Nanobody variants against a bacterial HPr domain-containing protein

Target, a bacterial HPr domain-containing protein: MVEKEIWVENRLGLHARPAAQVAQLAQKFDGDIILEKDGARVNARDLLALLALDCPQGTRLVLRAIGPQAQEAAAAIFSLFARKFGEK

Starting nanobody (VHH): EVQLVESGGGLVQAGGSLRLSCAASGSISGIDVMGWYRQAPGKQRVVVASIVSSGETFYSNSVKGRFTISRDNAKNTVYLQMNSLKPEDTAVYYCWLLDQGLDSYWGQGTQVTVSS

The site was mostly helical. At the start, binder Phe58 in CDR2 covered a patch formed by target Val2, Lys4, Gln71, Ala74, Ala75 and Phe78, and binder Val52 rested against target Ala75, Phe78 and Ser79. Binder Asp32 in CDR1 made polar contacts with target Ser79 and Arg83. From CDR3, Trp96 met target Glu72, and Leu102 reached target Leu25 and Lys28.

All structures and binding outcomes here were predicted by computation, and none was measured. Mutations refer to the binder, and numbering runs sequentially along each chain rather than by an antibody scheme.

Variant 1. p.Ile31Tyr + p.Ser104Phe scored below the starting design and was dropped. Neither Ile31 in CDR1 nor Ser104 in CDR3 had held a steady contact with the target, and the variant could not be placed reliably. The contacts therefore did not explain the result.

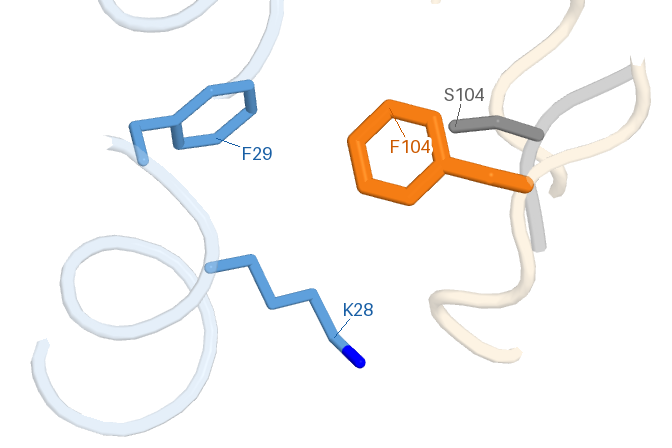
The p.Ser104Phe mutation, with the old side chain in gray, the new one in orange, and target Lys28 and Phe29 in blue. In every panel, a dashed line is a polar contact in that particular model; only those that persist from model to model count as bonds in the text.

Variant 2. p.Ser54Leu + p.Tyr59His, both in CDR2, was predicted to diminish binding and was not kept. Ser54 had only grazed target Phe78 and Ala82, as Tyr59 had target Gln71. With no dependable model of the new complex, these marginal contacts gave little clue to the cause.

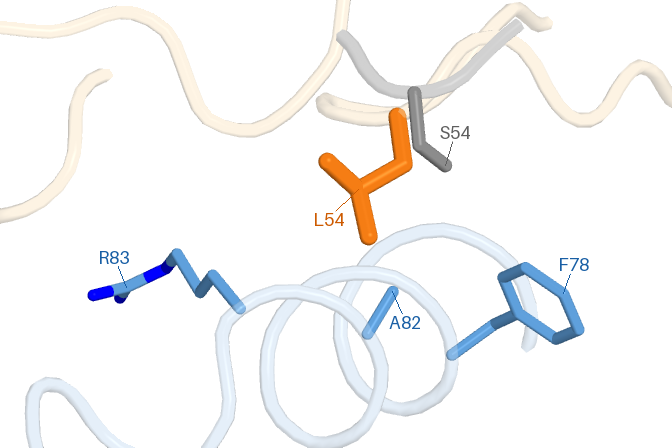
The p.Ser54Leu mutation overlaid on the earlier pose, near target Phe78, Ala82 and Arg83.

Variant 3. p.Ser50Leu + p.Phe58Asn scored below the starting design, which stayed in place. Ser50 had hydrogen-bonded to target Gln71, and Phe58 had covered the largely nonpolar patch around target Ala75 and Phe78. The variant's pose was uncertain, but losing either the small hydroxyl side chain or the broad ring could have been costly.

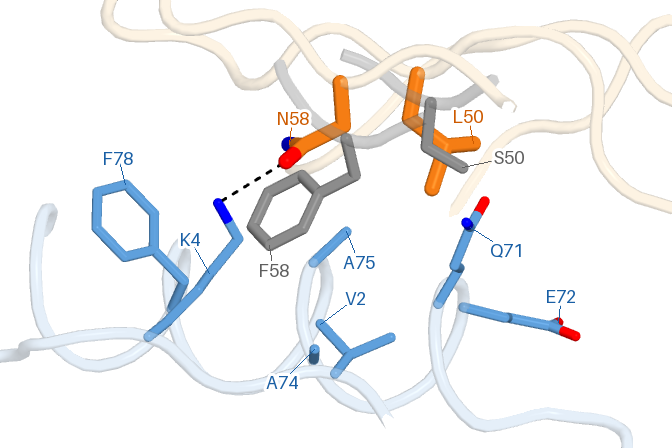
The p.Phe58Asn and p.Ser50Leu mutations among target Val2, Lys4, Gln71, Ala75 and Phe78.

Variant 4. p.Phe58Tyr was expected to give a weaker binder and was discarded. It added only a hydroxyl to the ring lying against target Val2, Lys4 and Phe78, yet no convincing pose emerged. The patch may have offered that polar group neither room nor a partner.

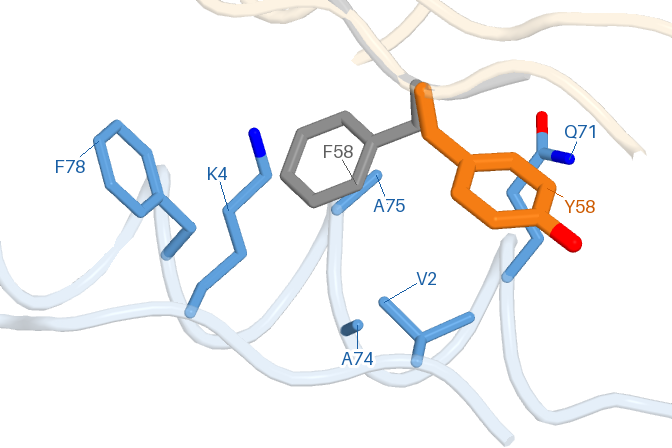
The p.Phe58Tyr mutation laid onto the earlier pose, with target Val2, Lys4, Gln71, Ala74, Ala75 and Phe78.

Variant 5. p.Leu102Met + p.Ser104Phe scored far above the starting design and became the working design. Met102 kept the leucine's contacts with target Leu25 and Lys28, extended to target Gln21 and Gln24, and made a backbone hydrogen bond to that lysine. Phe104 lay against target Lys28 and Phe29, where serine had made no lasting contact. Elsewhere, binder Asp32 settled against target Ser79 and Arg83, and binder Leu98 against target Ala76. A flexible chain and a flat ring plausibly suited this surface, though their contributions could not be separated. Phe104 had not been enough alongside Tyr31 in variant 1.

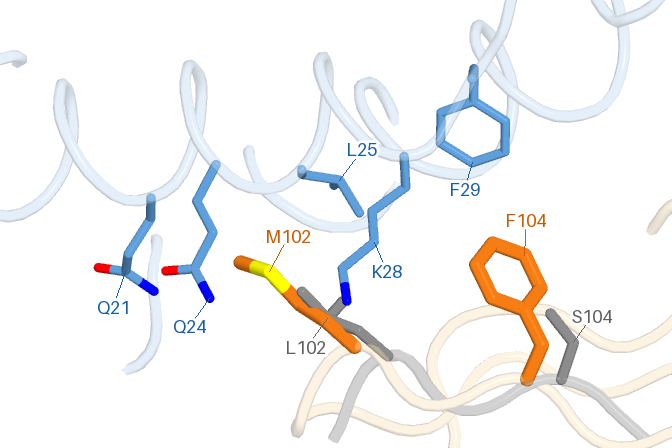
The p.Leu102Met and p.Ser104Phe mutations beside target Gln21, Gln24, Leu25, Lys28 and Phe29.

Variant 6. p.Ser54Val was predicted to boost binding greatly and was carried forward. Where serine had merely brushed target Phe78 and Ala82, valine packed against the alanine. A compact nonpolar side chain probably matched that methyl group well. The leucine of variant 2 may have been too long, although a second mutation clouded the comparison.

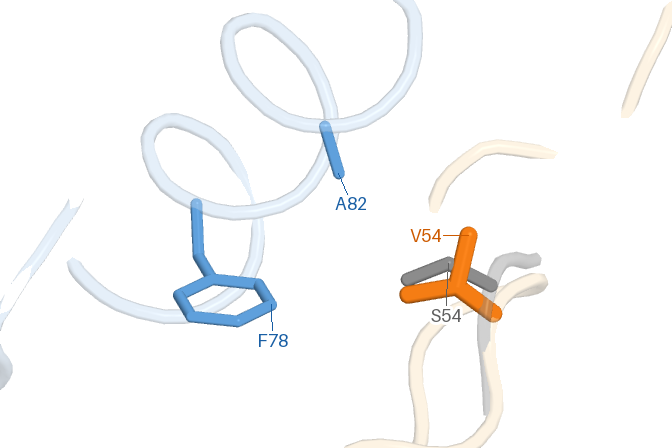
The p.Ser54Val mutation next to target Phe78 and Ala82.

Variant 7. p.Val52Pro + p.Phe104Val scored far below the working design. Val52 had sat against target Ala75, Phe78 and Ser79, and Phe104 against target Lys28 and Phe29. The variant had no trustworthy pose. Proline may have distorted CDR2, and valine may have been too short to replace the CDR3 ring.

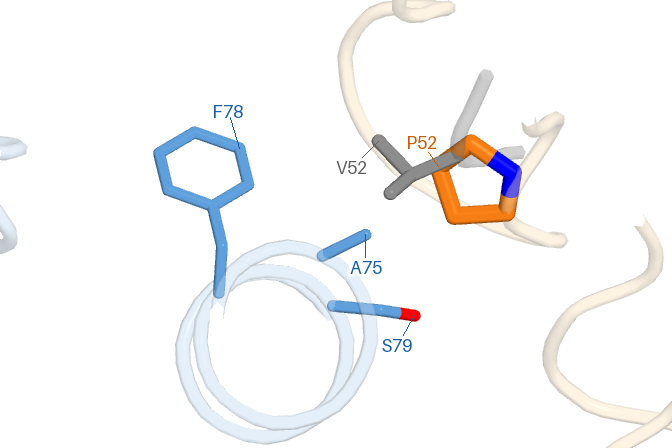
The p.Val52Pro mutation with target Ala75, Phe78 and Ser79.

Variant 8. With p.Ser50Gly + p.Tyr59Arg, the nanobody was expected to be a much weaker binder. Both positions had faced target Gln71, Ser50 through hydrogen bonds and Tyr59 only glancingly. The new complex was poorly defined. Removing the serine hydroxyl and loosening the backbone offered one explanation, but the arginine could also have contributed.

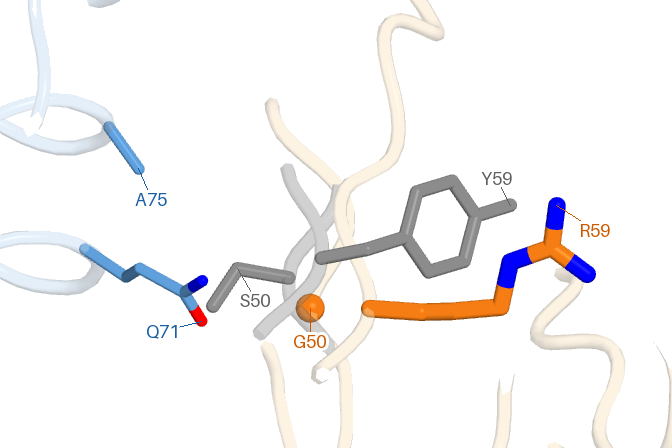
The p.Ser50Gly and p.Tyr59Arg mutations near target Gln71 and Ala75.

Variant 9. p.Asp32Asn + p.Thr57Ser was predicted to diminish binding sharply. Asp32 had hydrogen-bonded to target Ser79 and formed a salt bridge with target Arg83, whereas Thr57 had scarcely reached target Lys4. Asparagine keeps roughly the shape of aspartate without its charge, so the salt bridge was the likelier loss. The paired mutations and an uncertain pose left this unconfirmed.

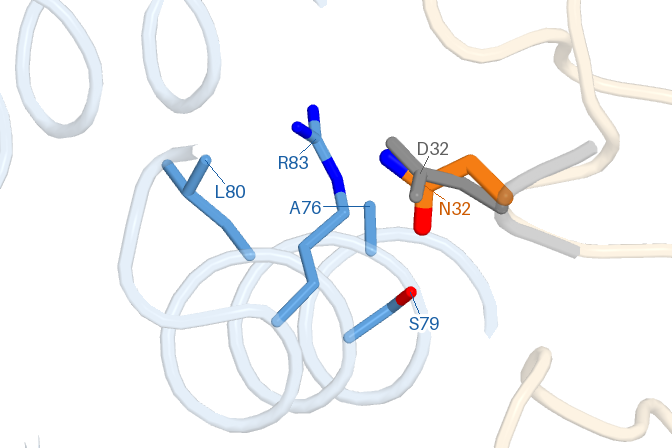
The p.Asp32Asn mutation superposed on the earlier pose, with target Ala76, Ser79, Leu80 and Arg83.

Variant 10. p.Tyr59Glu + p.Phe104Leu scored far below the working design, which remained variant 6. Glu59 skimmed target Gln71 much as tyrosine had. Leu104 lost the ring's contacts with target Lys28 and Phe29, although binder Met102 regained a backbone hydrogen bond to that lysine. This suggested that position 104 needed aromatic reach as well as hydrophobicity, but the new charge at 59 might also have mattered.

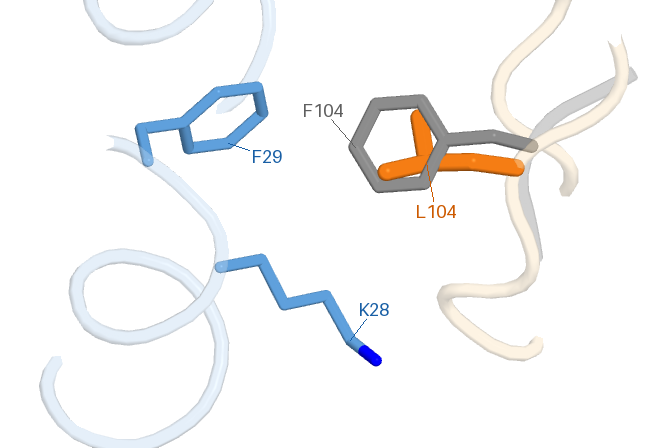
The p.Phe104Leu mutation beside target Lys28 and Phe29.

Variant 11. p.Tyr59Trp + p.Trp96Arg scored above the working design and replaced it. Trp59 turned a faint contact with target Gln71 into a backbone hydrogen bond. Arg96 lay against target Glu72, as tryptophan had, and added a salt bridge to it. Binder Tyr37 in the framework recovered its hydrogen bond and packing with that glutamate, while binder Val47 lost contact with it and binder Ser50 lost its hydrogen bonds to target Gln71. Charge pairing was a plausible source of the gain, though this variant did not isolate it.

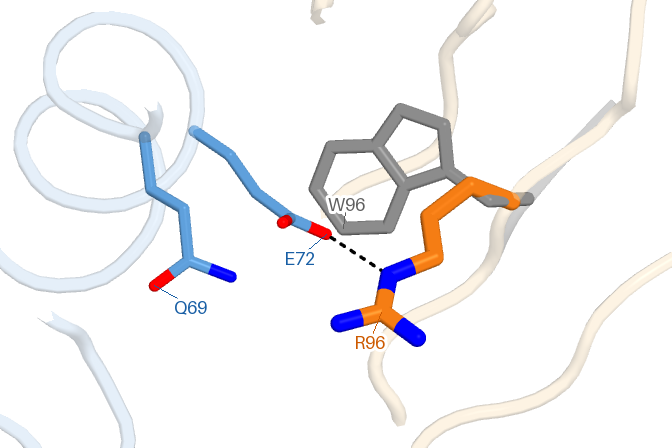
The p.Trp96Arg mutation with target Gln69 and Glu72.

Variant 12. p.Thr57Lys + p.Phe58Leu was expected to make a stronger binder, and both mutations were kept. Thr57 had hardly touched target Lys4, but Lys57 formed a salt bridge with target Glu9 and lay along target Phe78 and Ala82. Leu58 had no steady contact. The pose shifted, and binder Trp59 now covered most of the patch that Phe58 had vacated. Binder Ser50 regained a hydrogen bond to target Gln71 and binder Val54 reached target Arg83, while binder Glu56 lost its salt bridge to target Lys4. Having tryptophan available next door may explain why replacing Phe58 was tolerated here but not in variants 3 and 4.

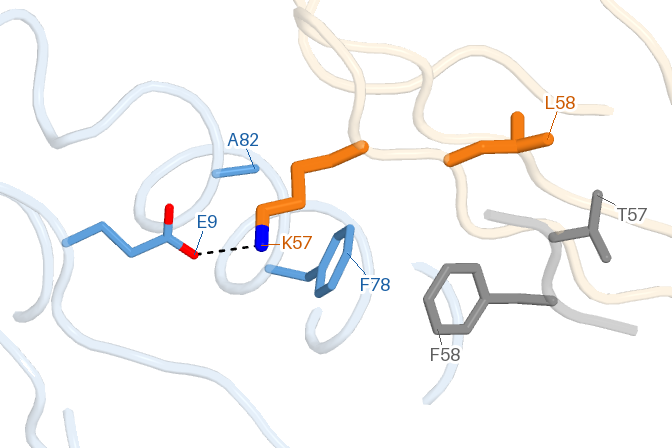
The p.Phe58Leu and p.Thr57Lys mutations, with the old binder laid onto the new pose, near target Glu9, Phe78 and Ala82.

Variant 13. p.Val54Arg + p.Arg96Val scored far below the new working design. Val54 had nestled against target Ala82 and Arg83, and Arg96 had paired with target Glu72. No reliable pose was obtained. Arginine at 54 may have been crowded or repelled by target Arg83, and valine at 96 could not supply a salt bridge.

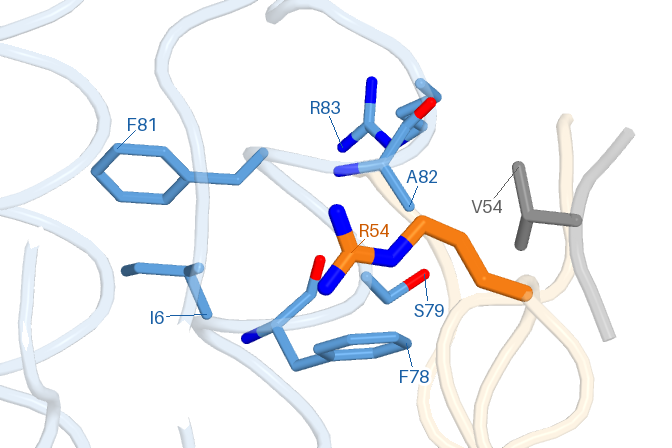
The p.Val54Arg mutation overlaid on the earlier pose, among target Ile6, Phe78, Ser79, Phe81, Ala82 and Arg83.

Variant 14. p.Trp59Asp was predicted to diminish binding greatly. Tryptophan had spanned target Val2, Lys4, Ala74, Ala75 and Phe78, and aspartate held none of them. Binder Lys57 also lost target Glu9 and Phe78, and new contacts from binder Tyr37 and Gln100 did not compensate. A short, charged side chain was apparently a poor cover for this broad, mostly nonpolar patch.

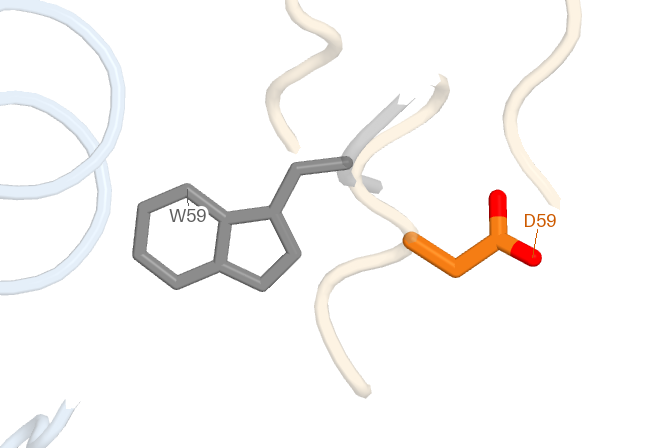
The p.Trp59Asp mutation, with the old binder laid onto the new pose and no target residue close enough to draw.

Variant 15. p.Val52Thr gave what was expected to be a much weaker binder. Threonine kept valine's contacts with target Ala75 and Ser79 but lost target Phe78. The pose moved: binder Ser53 gained a hydrogen bond to target Ser79 and binder Glu56 paired again with target Lys4, while binder Lys57 parted from target Glu9. Since valine and threonine are close in size, polarity beside the target's ring was the probable problem.

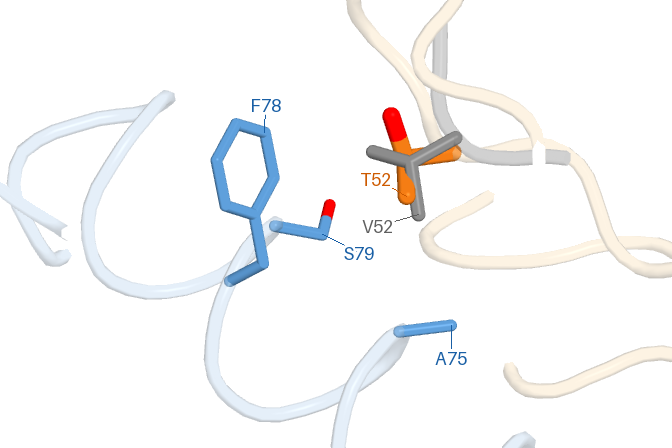
The p.Val52Thr mutation beside target Ala75, Phe78 and Ser79.

Variant 16. p.Trp59Tyr + p.Phe104Asp scored far below the working design. Tyr59 held none of the tryptophan's patch. Asp104 only grazed target Lys28, where phenylalanine had packed against target Lys28, Phe29 and Glu72. The binder shifted, bringing its Val33 onto target Phe29 and Glu72 and breaking the hydrogen bonds from its Asp32 to target Ser79. Lost aromatic packing at either position could have driven the change.

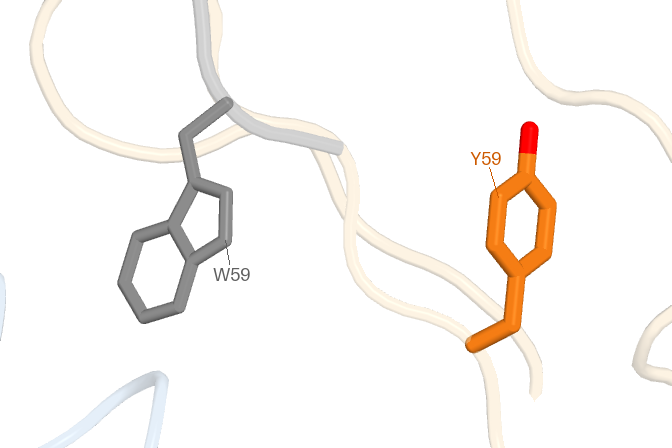
The p.Trp59Tyr mutation, with the old binder superposed on the new pose and no target residue within drawing range.

Variant 17. The reversion p.Arg96Trp was predicted to diminish binding, so arginine stayed. Tryptophan rested against target Glu72 without a salt bridge. Binder Tyr37 and Val47 gained packing on that glutamate, but binder Lys57 lost target Phe78, and binder Phe104 lost target Lys28 and Glu72. This single change supported the inference that a positive charge suited position 96 better than aromatic bulk.

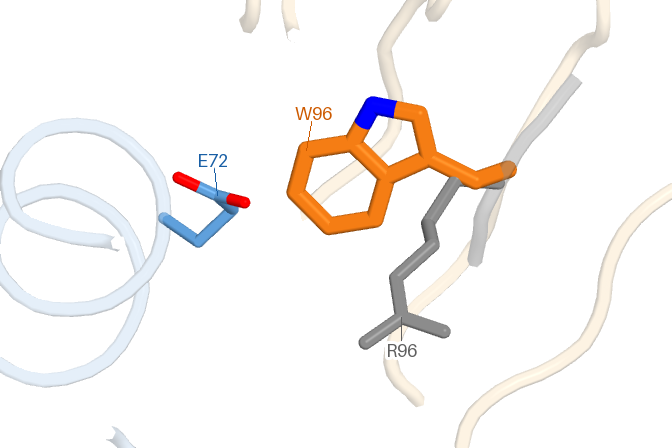
The p.Arg96Trp mutation next to target Glu72.

Variant 18. A much weaker binder was expected from p.Asp32Glu + p.Ser50Gly. Asp32 had engaged target Ser79 and Arg83, and Ser50 target Gln71, but the variant could not be positioned with confidence. Glutamate kept the charge, though its extra length may have spoiled the geometry. Gly50, shared with variant 8, could equally have been responsible.

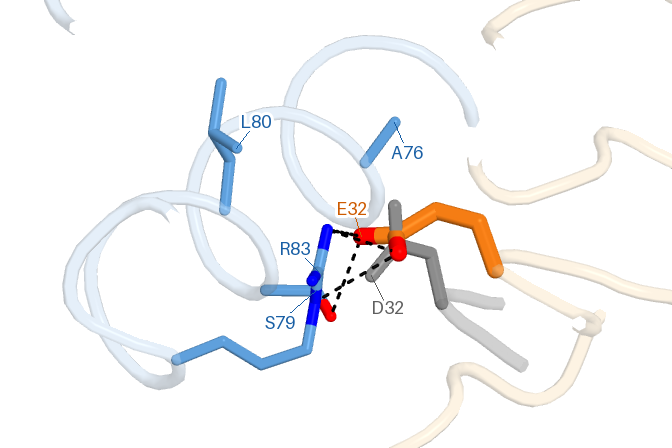
The p.Asp32Glu mutation with target Ala76, Ser79, Leu80 and Arg83.

Variant 19. p.Val52Pro + p.Arg96Leu scored far below the working design. It replaced the valine lying against target Ala75, Phe78 and Ser79 and removed the charge facing target Glu72. No clear pose emerged, but the result agreed with the sensitivity of each position in variants 15 and 17.

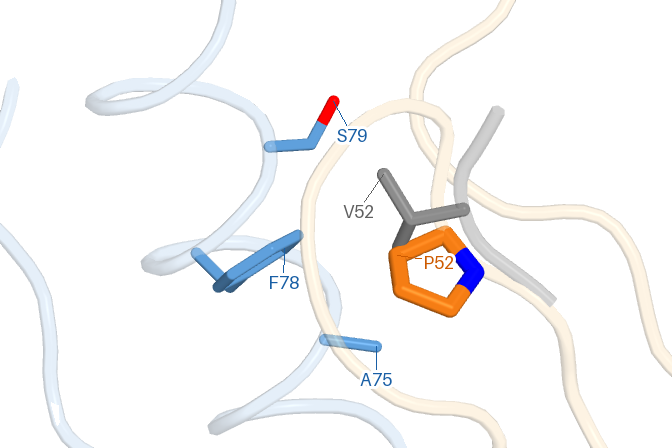
The p.Val52Pro mutation laid onto the earlier pose, near target Ala75, Phe78 and Ser79.

The best design overall was variant 12, carrying p.Ser54Val + p.Thr57Lys + p.Phe58Leu + p.Tyr59Trp + p.Trp96Arg + p.Leu102Met + p.Ser104Phe. It scored far above the starting design, and its interface was predicted with confidence.

Final sequence: EVQLVESGGGLVQAGGSLRLSCAASGSISGIDVMGWYRQAPGKQRVVVASIVSVGEKLWSNSVKGRFTISRDNAKNTVYLQMNSLKPEDTAVYYCRLLDQGMDFYWGQGTQVTVSS

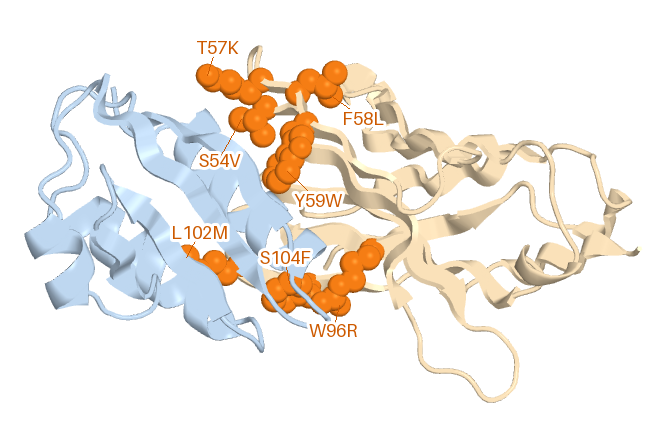
The whole final complex, with the target in pale blue, the binder in pale orange, and side chains that differ from the start as orange spheres.

Against this target, the predictions favored a large aromatic side chain over target Val2, Lys4, Ala74, Ala75 and Phe78, supplied first by binder Phe58 and later by Trp59. Nearby, they favored compact nonpolar valines at binder positions 52 and 54. In CDR3, they preferred the pair of flexible Met102 and aromatic Phe104, which covered the surface around target Leu25, Lys28 and Phe29.

Around this packing, the favored design matched charges: binder Asp32 with target Arg83, binder Arg96 with target Glu72, and binder Lys57 with target Glu9. Of these, only Arg96 was tested alone. It also kept the small binder Ser50 as a hydrogen-bond partner for target Gln71.

The predictions argued most directly against threonine at binder position 52, aspartate in place of Trp59, a return to tryptophan at 96, and tyrosine at 58 while that position covered the patch. Paired mutations suggested, less certainly, avoiding proline at 52, long side chains at 54, nonaromatic residues at 104, and replacements for Asp32 or Ser50.